# Mutating a nanobody against an acetolactate synthase small subunit

The target was the acetolactate synthase small subunit from Candidatus Roizmanbacteria, or possibly one domain of it.

Target sequence: MGVGTESVFKNKFMKKIHTITVISENKPGVLYRIADLFLRRKINVEELHVGKTKNPNISLFTIKIEDHEDVIGKVVKQINKIIEVYEVKYE

Starting nanobody, numbered sequentially along the chain: QVQLQESGGGLVQAGGSLRLSCAASERIYNFERMGWFRQAPGREREFLAQISWILGKTYYAESVKDRTTISRDNAKNTVYLEMNNLNADDTGIYFCAAGPFSRRRFSNDFDYWGQGTQVTVSS

Predicted structure:
């Protein structure tokens, strides 16, 4: 158990559940491109929810995965590069 | 029709802080982000900070990011700007803005604007 030094040694030594939230255009193929990123990294998605926001042209994805934080950080950067994605955040 | 109202401007001493708020008077159609700009006399409007409505993700202009904080209170449809360690170059009119999601953060990418509040930094 990392105690008191997790921020110094990269808290990425432990797997934990992370929630990734994505705001994108509501267009065909966005879900596939996001899912493909997880497949290519062999990451199992624990939960996925997607739907429109109050703006019907905008989709909100909520994705839960269990992995090391550094892996999550890399995936989030890749999601952010998708042309239809406006914002991505994880916690 | 103006739906954004800035407050908290005025005279501030160099080295001091500004704390501005912007309240939306009613729900803004297509409101997906809010941000702050400023304009010094004779200069173009400058992006300072933005916060997204759904995710709360913040973005800052590189020139001010080390001394600036944007935050929000979604229940009040209000965003706040705090900027510390002010100097004379921070003098200008500070504008609140709102608009749809976009990867761009220029003034013409925001649809709604407040009238602005003057901030004057003195020595």
């Amino acid at each position: 158990m990392g105690v008191g030094t997790e921020s110094v040694f990269k808290n990425k030594f432990m797997k934990k559940i992370h929630t990734i939230t994505v705001i994108s255009e509501n267009k065909p193929g966005v879900l596939y491109r996001i899912a493909d990123l997880f497949l290519r990294r062999k990451i199992n998605v624990e939960e996925l929810h997607v739907g429109k926001t109050k703006n019907p042209n905008i989709s909100l994805f909520t994705i839960k995965i269990e992995d090391h934080e550094d892996v999550i950080g890399k995936v989030v950067k890749q999601i952010n590069k998708i042309i239809e994605v406006y914002e991505v955040k994880y916690e | 029709q103006v739906q954004l109202q800035e407050s908290g401007g005025g005279l501030v001493q160099a080295g001091g802080s500004l704390r501005l708020s912007c309240a939306a008077s009613e729900r803004i159609y297509n409101f997906e982000r809010m941000g702050w700009f400023r304009q010094a006399p004779g200069r173009e409007r400058e992006f300072l900070a933005q916060i997204s409505w759904i995710l709360g993700k913040t973005y800052y202009a590189e020139s001010v990011k080390d001394r600036t904080t944007i935050s929000r209170d979604n229940a009040k449809n209000t965003v706040y700007l705090e900027m510390n360690n002010l100097n004379a170059d921070d003098t200008g009119i500070y504008f609140c803005a709102a608009g749809p999601f976009s990867r761009r953060r220029f003034s013409n990418d925001f649809d709604y604007w407040g009238q602005g509040t003057q901030v004057t930094v003195s020595s």

All structures and binding effects described here were predicted by computation, not measured.

## E to H at position 32, I to F at position 54, K to Q at position 57

Predicted binding dropped with these three mutations. In the parent sequence, binder E32 hydrogen-bonded to target N55, binder I54 packed against target I23 and T53, and binder K57 lay against target E87 while bonding to the V88 backbone. The variant could not be placed reliably, and no single mutation could be blamed. The starting design remained the parent sequence.

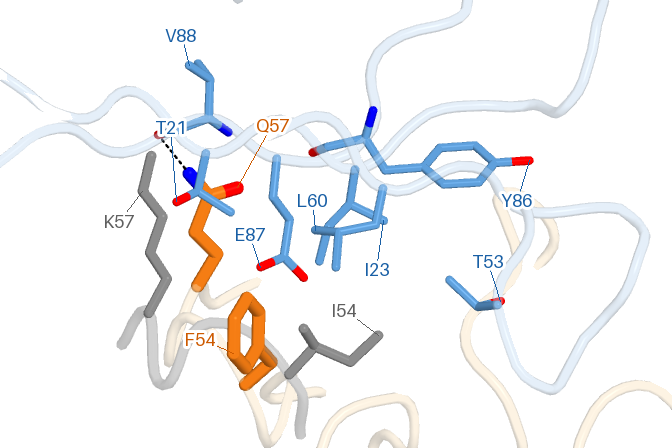
I to F at position 54 and K to Q at position 57, with old side chains gray, new ones orange, and target residues including I23, T53 and E87 blue. Only one of the repeated predictions is pictured each time, with dashes for its possible hydrogen bonds; only those that persist from model to model count as bonds in the text.

## L to V at position 55

With valine installed, the nanobody was predicted to be an inferior binder, so leucine stayed. Binder L55 had touched target T21, I23, E87 and K89, with a backbone hydrogen bond to K89. No dependable pose emerged, but the shorter valine may have been unable to span this patch.

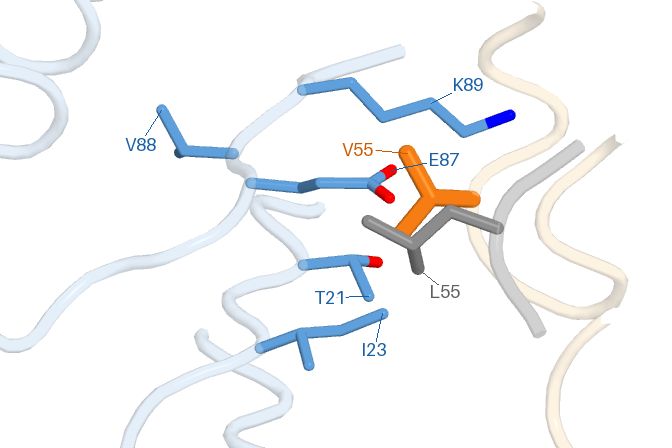
L to V at position 55, beside target T21, I23, E87 and K89.

## I to F at position 54, K to Q at position 57

The takeaway for this pair was that modelled binding deteriorated, and it was dropped. The variant's placement was uncertain, leaving the fate of the contacts with target I23, T53, E87 and V88 unknown. The pair was thus unfavorable even with binder E32 intact, although its two members were not separated.

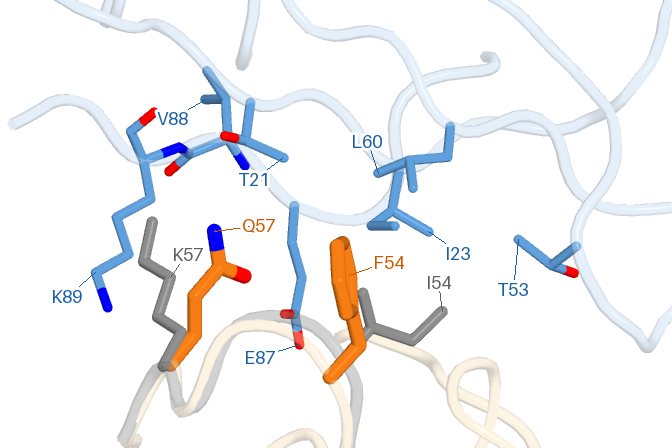
I to F at position 54 and K to Q at position 57, overlaid on the parent pose near target I23, T53 and E87.

## R to I at position 103

Given isoleucine here, computed binding fell, and arginine was retained. Binder R103 had hydrogen-bonded to the backbone of target I82 and V85. The variant had no reliable pose, but a hydrocarbon side chain cannot donate such bonds, which plausibly explained the loss.

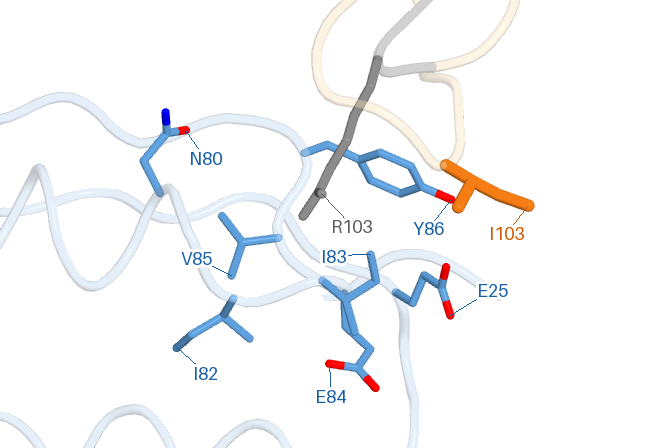
R to I at position 103, overlaid on the parent pose near target I82 and V85.

## L to Q at position 55

Glutamine made an inferior binder in the prediction and was not kept. No clear arrangement of the complex emerged. A polar amide probably suited the patch around target T21 and I23 less well than the nonpolar leucine had.

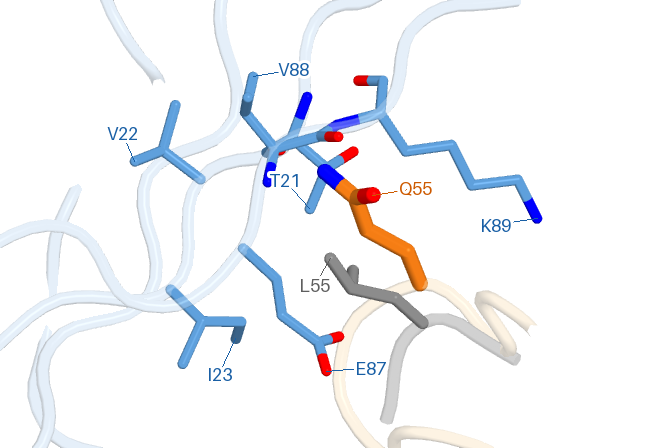
L to Q at position 55, overlaid on the parent pose near target T21, I23 and K89.

## Y to F at position 59, F to H at position 101, R to K at position 103

For this trio, predicted binding deteriorated, and the parent sequence stood. Binder Y59 had only grazed target Y86 and E87, whereas binder F101 packed against both, along with I23 and I58. Histidine is more polar than phenylalanine, and lysine lacks arginine's broad hydrogen-bonding group. Either might have mattered, but the combined variant gave no trustworthy pose to examine.

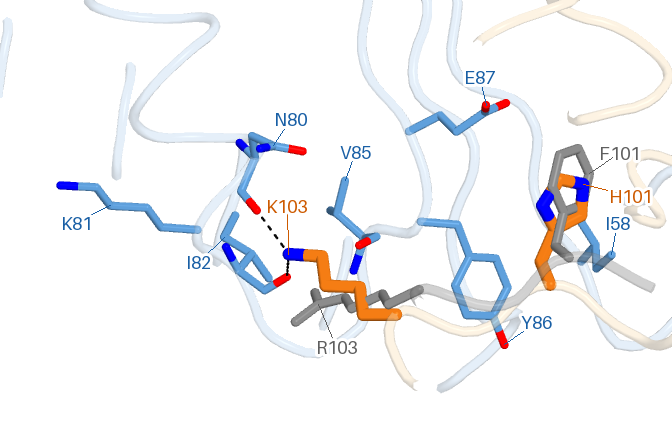
R to K at position 103 and F to H at position 101, near target I58, I82, V85 and Y86.

## R to I at position 27

Modelled binding stayed about level with this mutation. Binder R27 had sat near the similarly charged target K54, while isoleucine made no lasting contact. Removing the possible repulsion apparently brought little net benefit, and the parent sequence was unchanged.

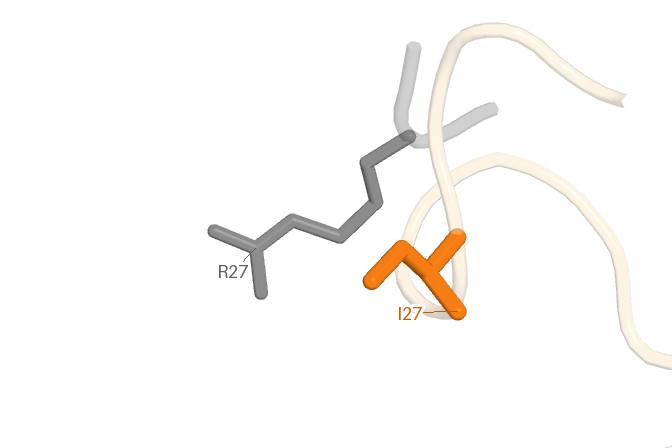
R to I at position 27, with the parent overlaid on the new pose and no target residue close enough to draw.

## R to F at position 103

With phenylalanine in place, the binder was predicted to be inferior and was set aside. Its position on the target was unresolved. Aromatic bulk seemed no substitute for arginine's hydrogen bonds to the target backbone at I82 and V85.

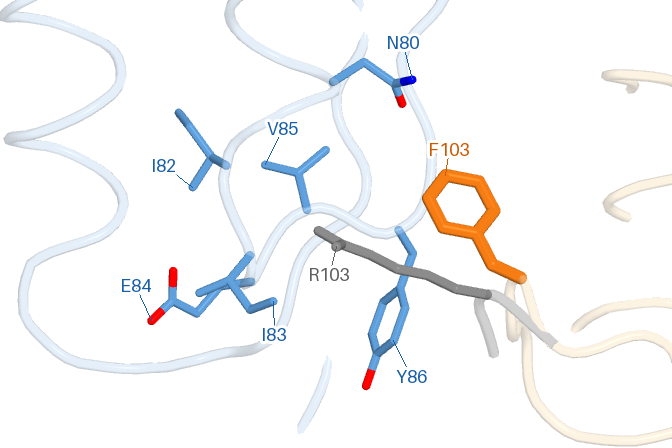
R to F at position 103, overlaid on the parent pose near target I82, I83 and V85.

## E to N at position 32

Computed binding deteriorated with asparagine, so glutamate remained. Binder E32 had both touched and hydrogen-bonded to target N55. Asparagine is shorter and uncharged and may have served that contact poorly, though no reliable pose was available to show it.

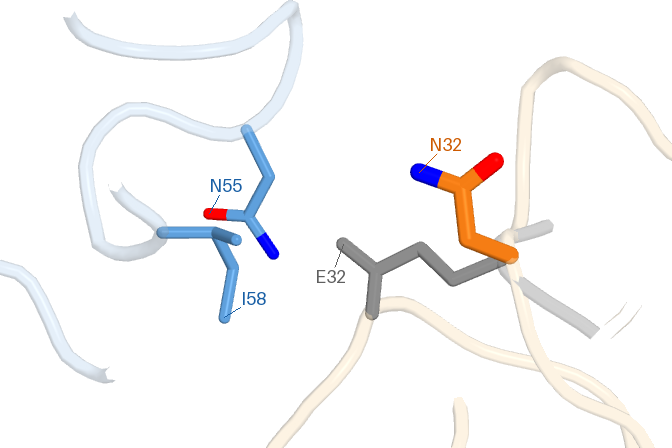
E to N at position 32, near target N55 and I58.

## R to Y at position 103

Predicted binding dropped with tyrosine, which was discarded. The model again settled on no convincing placement. Tyrosine can donate a hydrogen bond, but its neutral hydroxyl probably could not reproduce arginine's hold on the target backbone.

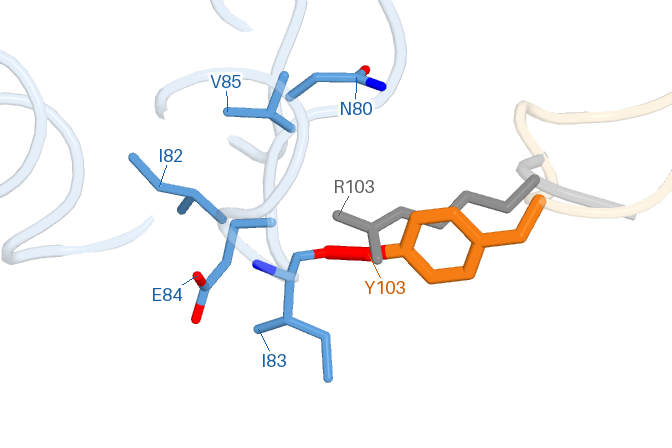
R to Y at position 103, near target I82, I83 and V85.

## R to M at position 27, Q to T at position 50

These mutations together gave an inferior predicted binder, and neither was kept. Binder R27 had been near target K54, and binder Q50 had only brushed target E87. These marginal contacts did not explain the loss, and the variant's own pose was uncertain.

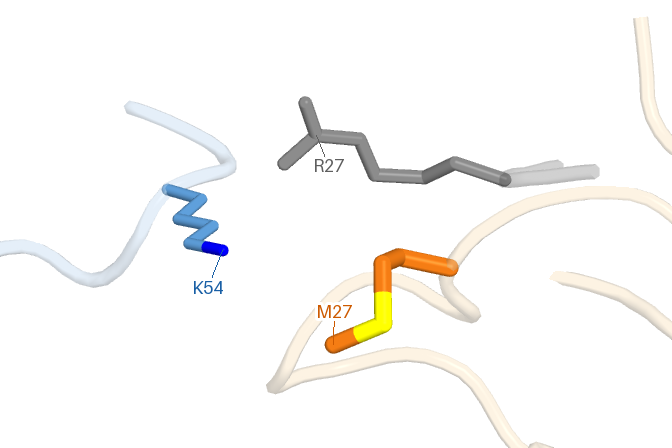
R to M at position 27, overlaid on the parent pose near target K54.

## E to H at position 32, I to F at position 54, G to R at position 99

The takeaway here was that predicted binding improved, and this variant became the parent sequence. The pose shifted. Binder H32 packed against target Y86, whereas glutamate had contacted target N55. Binder F54 kept the packing on target I23 and T53, and position 99 still had no steady contact.

Elsewhere, binder Y29 gained a backbone hydrogen bond to target N55, binder L55 reached target V88, and binder F101 left target E87. Binder R103 lost its bond to the target V85 backbone but formed a salt bridge with target E25. The same mutations at 32 and 54 had fared poorly alongside K to Q at position 57, so context appeared to matter, and no one mutation could take the credit.

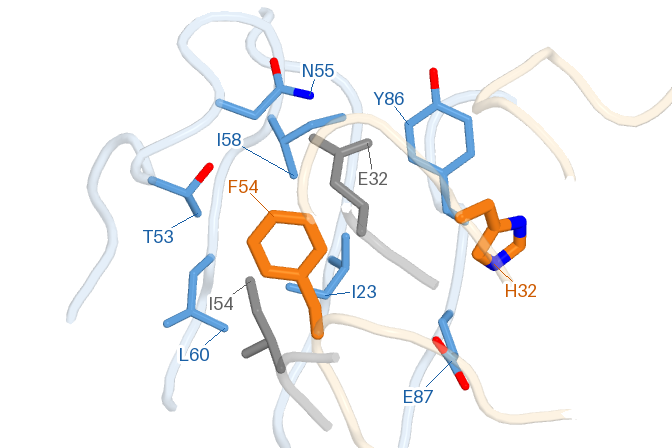
I to F at position 54 and E to H at position 32, near target I23, T53, N55 and Y86.

## R to G at position 103

Given glycine, modelled binding fell, so arginine stayed. Binder R103 had paired with target E25 and packed on target I83, despite the nearby positive charge of target K27. Glycine kept neither contact, and binder Y29 lost its bond to target N55. A new bond from binder R105 to the target I83 backbone apparently did not compensate.

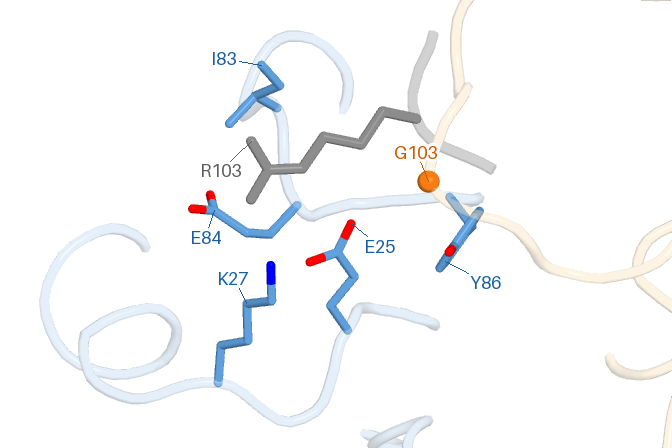
R to G at position 103, near target E25, K27 and I83.

## W to I at position 53

With isoleucine installed, the nanobody was predicted to be a far superior binder and became the parent sequence. Neither side chain made steady contact with the target. However, binder R27 now packed on target K54 and bonded to its backbone, and binder H32 gained a hydrogen bond to target E87. The effect was probably indirect: a smaller residue may have let the neighboring loops settle against the target.

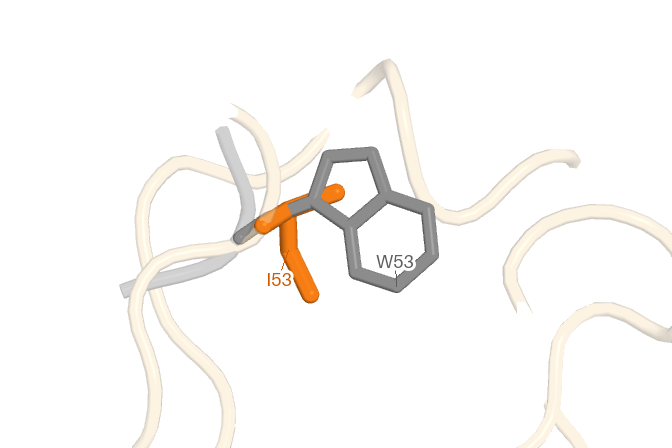
W to I at position 53, with no target residue close enough to draw.

## R to T at position 33, F to Q at position 54

Computed binding deteriorated sharply, and the pair was rejected. Binder Q54 still touched target I23 but no longer T53, and binder T33 lacked arginine's faint contact with target E87. Binder R27 lost its hold on target K54, and binder H32 its bond to target E87, although binder H32 and R105 found new bonds to the target backbone. Reduced nonpolar packing at 54 was a plausible cause, but was not isolated.

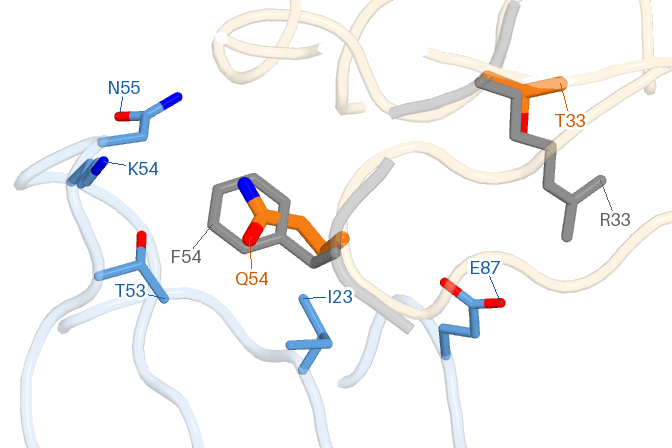
F to Q at position 54 and R to T at position 33, near target I23, T53 and E87.

## F to L at position 31, L to I at position 55, S to T at position 102

Predicted binding dropped with this set, leaving the parent sequence in place. Binder I55 lost leucine's contacts with target I23 and V88, while position 31 still made no steady contact and position 102 still grazed target Y86. Binder R33 and Y59 gained polar contacts with target E87. Branching close to the backbone, shared by isoleucine and valine, may have fitted position 55 poorly, though the other mutations could have contributed.

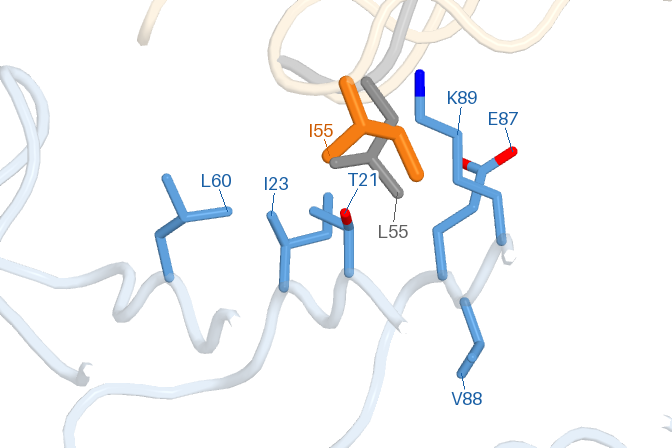
L to I at position 55, near target T21, I23, V88 and K89.

## Y to T at position 29

Threonine produced an inferior binder in the model, so tyrosine was retained. The backbone hydrogen bond to target N55 survived, but the packing on target K54 disappeared. Binder R27 also lost target K54, and binder K57 lost its bond to target V88, while binder F54 gained target I58. The aromatic ring had probably helped seat this loop against the lysine.

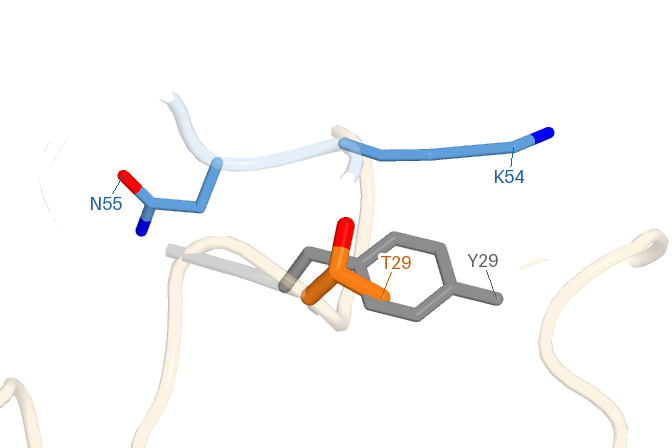
Y to T at position 29, beside target K54 and N55.

## R to K at position 33, K to Q at position 57

For this pair, predicted binding improved, and both mutations were kept. Binder K57 had packed on target E87 and K89 and bonded to the V88 backbone. Glutamine kept the K89 packing and hydrogen-bonded to E87 instead, while binder K33 made no steady contact. A neutral amide may have sat more comfortably beside the positive target K89. However, it was never tested alone and had appeared in two unfavorable variants of the starting design.

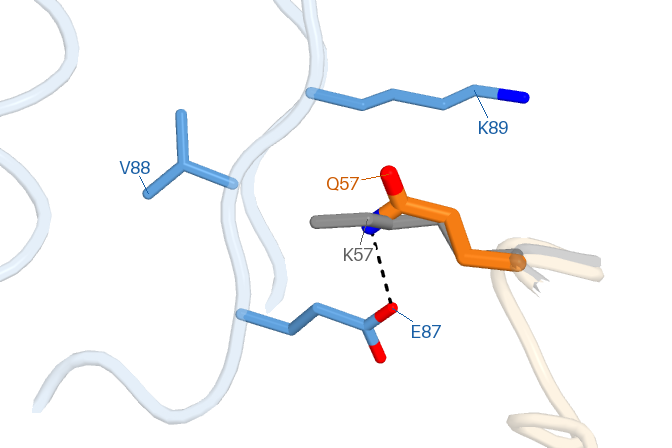
K to Q at position 57, beside target E87, V88 and K89.

## The resulting design

The last variant was the best overall, with far better predicted binding than the start. It carried E to H at position 32, R to K at position 33, W to I at position 53, I to F at position 54, K to Q at position 57 and G to R at position 99.

Final sequence: QVQLQESGGGLVQAGGSLRLSCAASERIYNFHKMGWFRQAPGREREFLAQISIFLGQTYYAESVKDRTTISRDNAKNTVYLEMNNLNADDTGIYFCAARPFSRRRFSNDFDYWGQGTQVTVSS

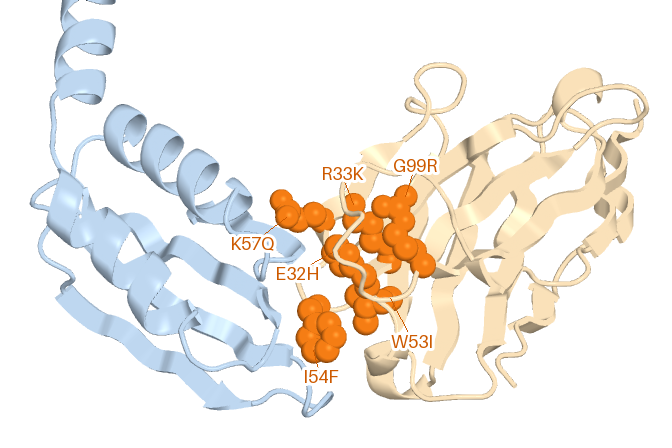
The final complex, with the target pale blue, the binder pale orange and side chains that differ from the start as orange spheres.

## What the predictions favored for this target

The predictions favored nonpolar packing around target I23. Binder F54 covered target I23 and T53, binder L55 spanned target T21, I23 and E87 through K89, and binder F101 lay on target I58 and Y86. Polar groups bordered this patch, with binder H32, S52 and Q57 hydrogen-bonding to target E87.

Further out, the preferred design placed an aromatic residue at binder position 29 against target K54 and an arginine at 103 against target E25, while binder R27 and R105 bonded to the target backbone. Isoleucine was strongly preferred to tryptophan at binder position 53, despite making no steady contact.

The changes to avoid were shortening binder L55 or making it polar, exchanging the ring of Y29 for threonine, and replacing R103 with a hydrophobic residue, an aromatic one or glycine. Polar replacements at 54 and 101 also looked unfavorable, though that evidence came only from combined mutations.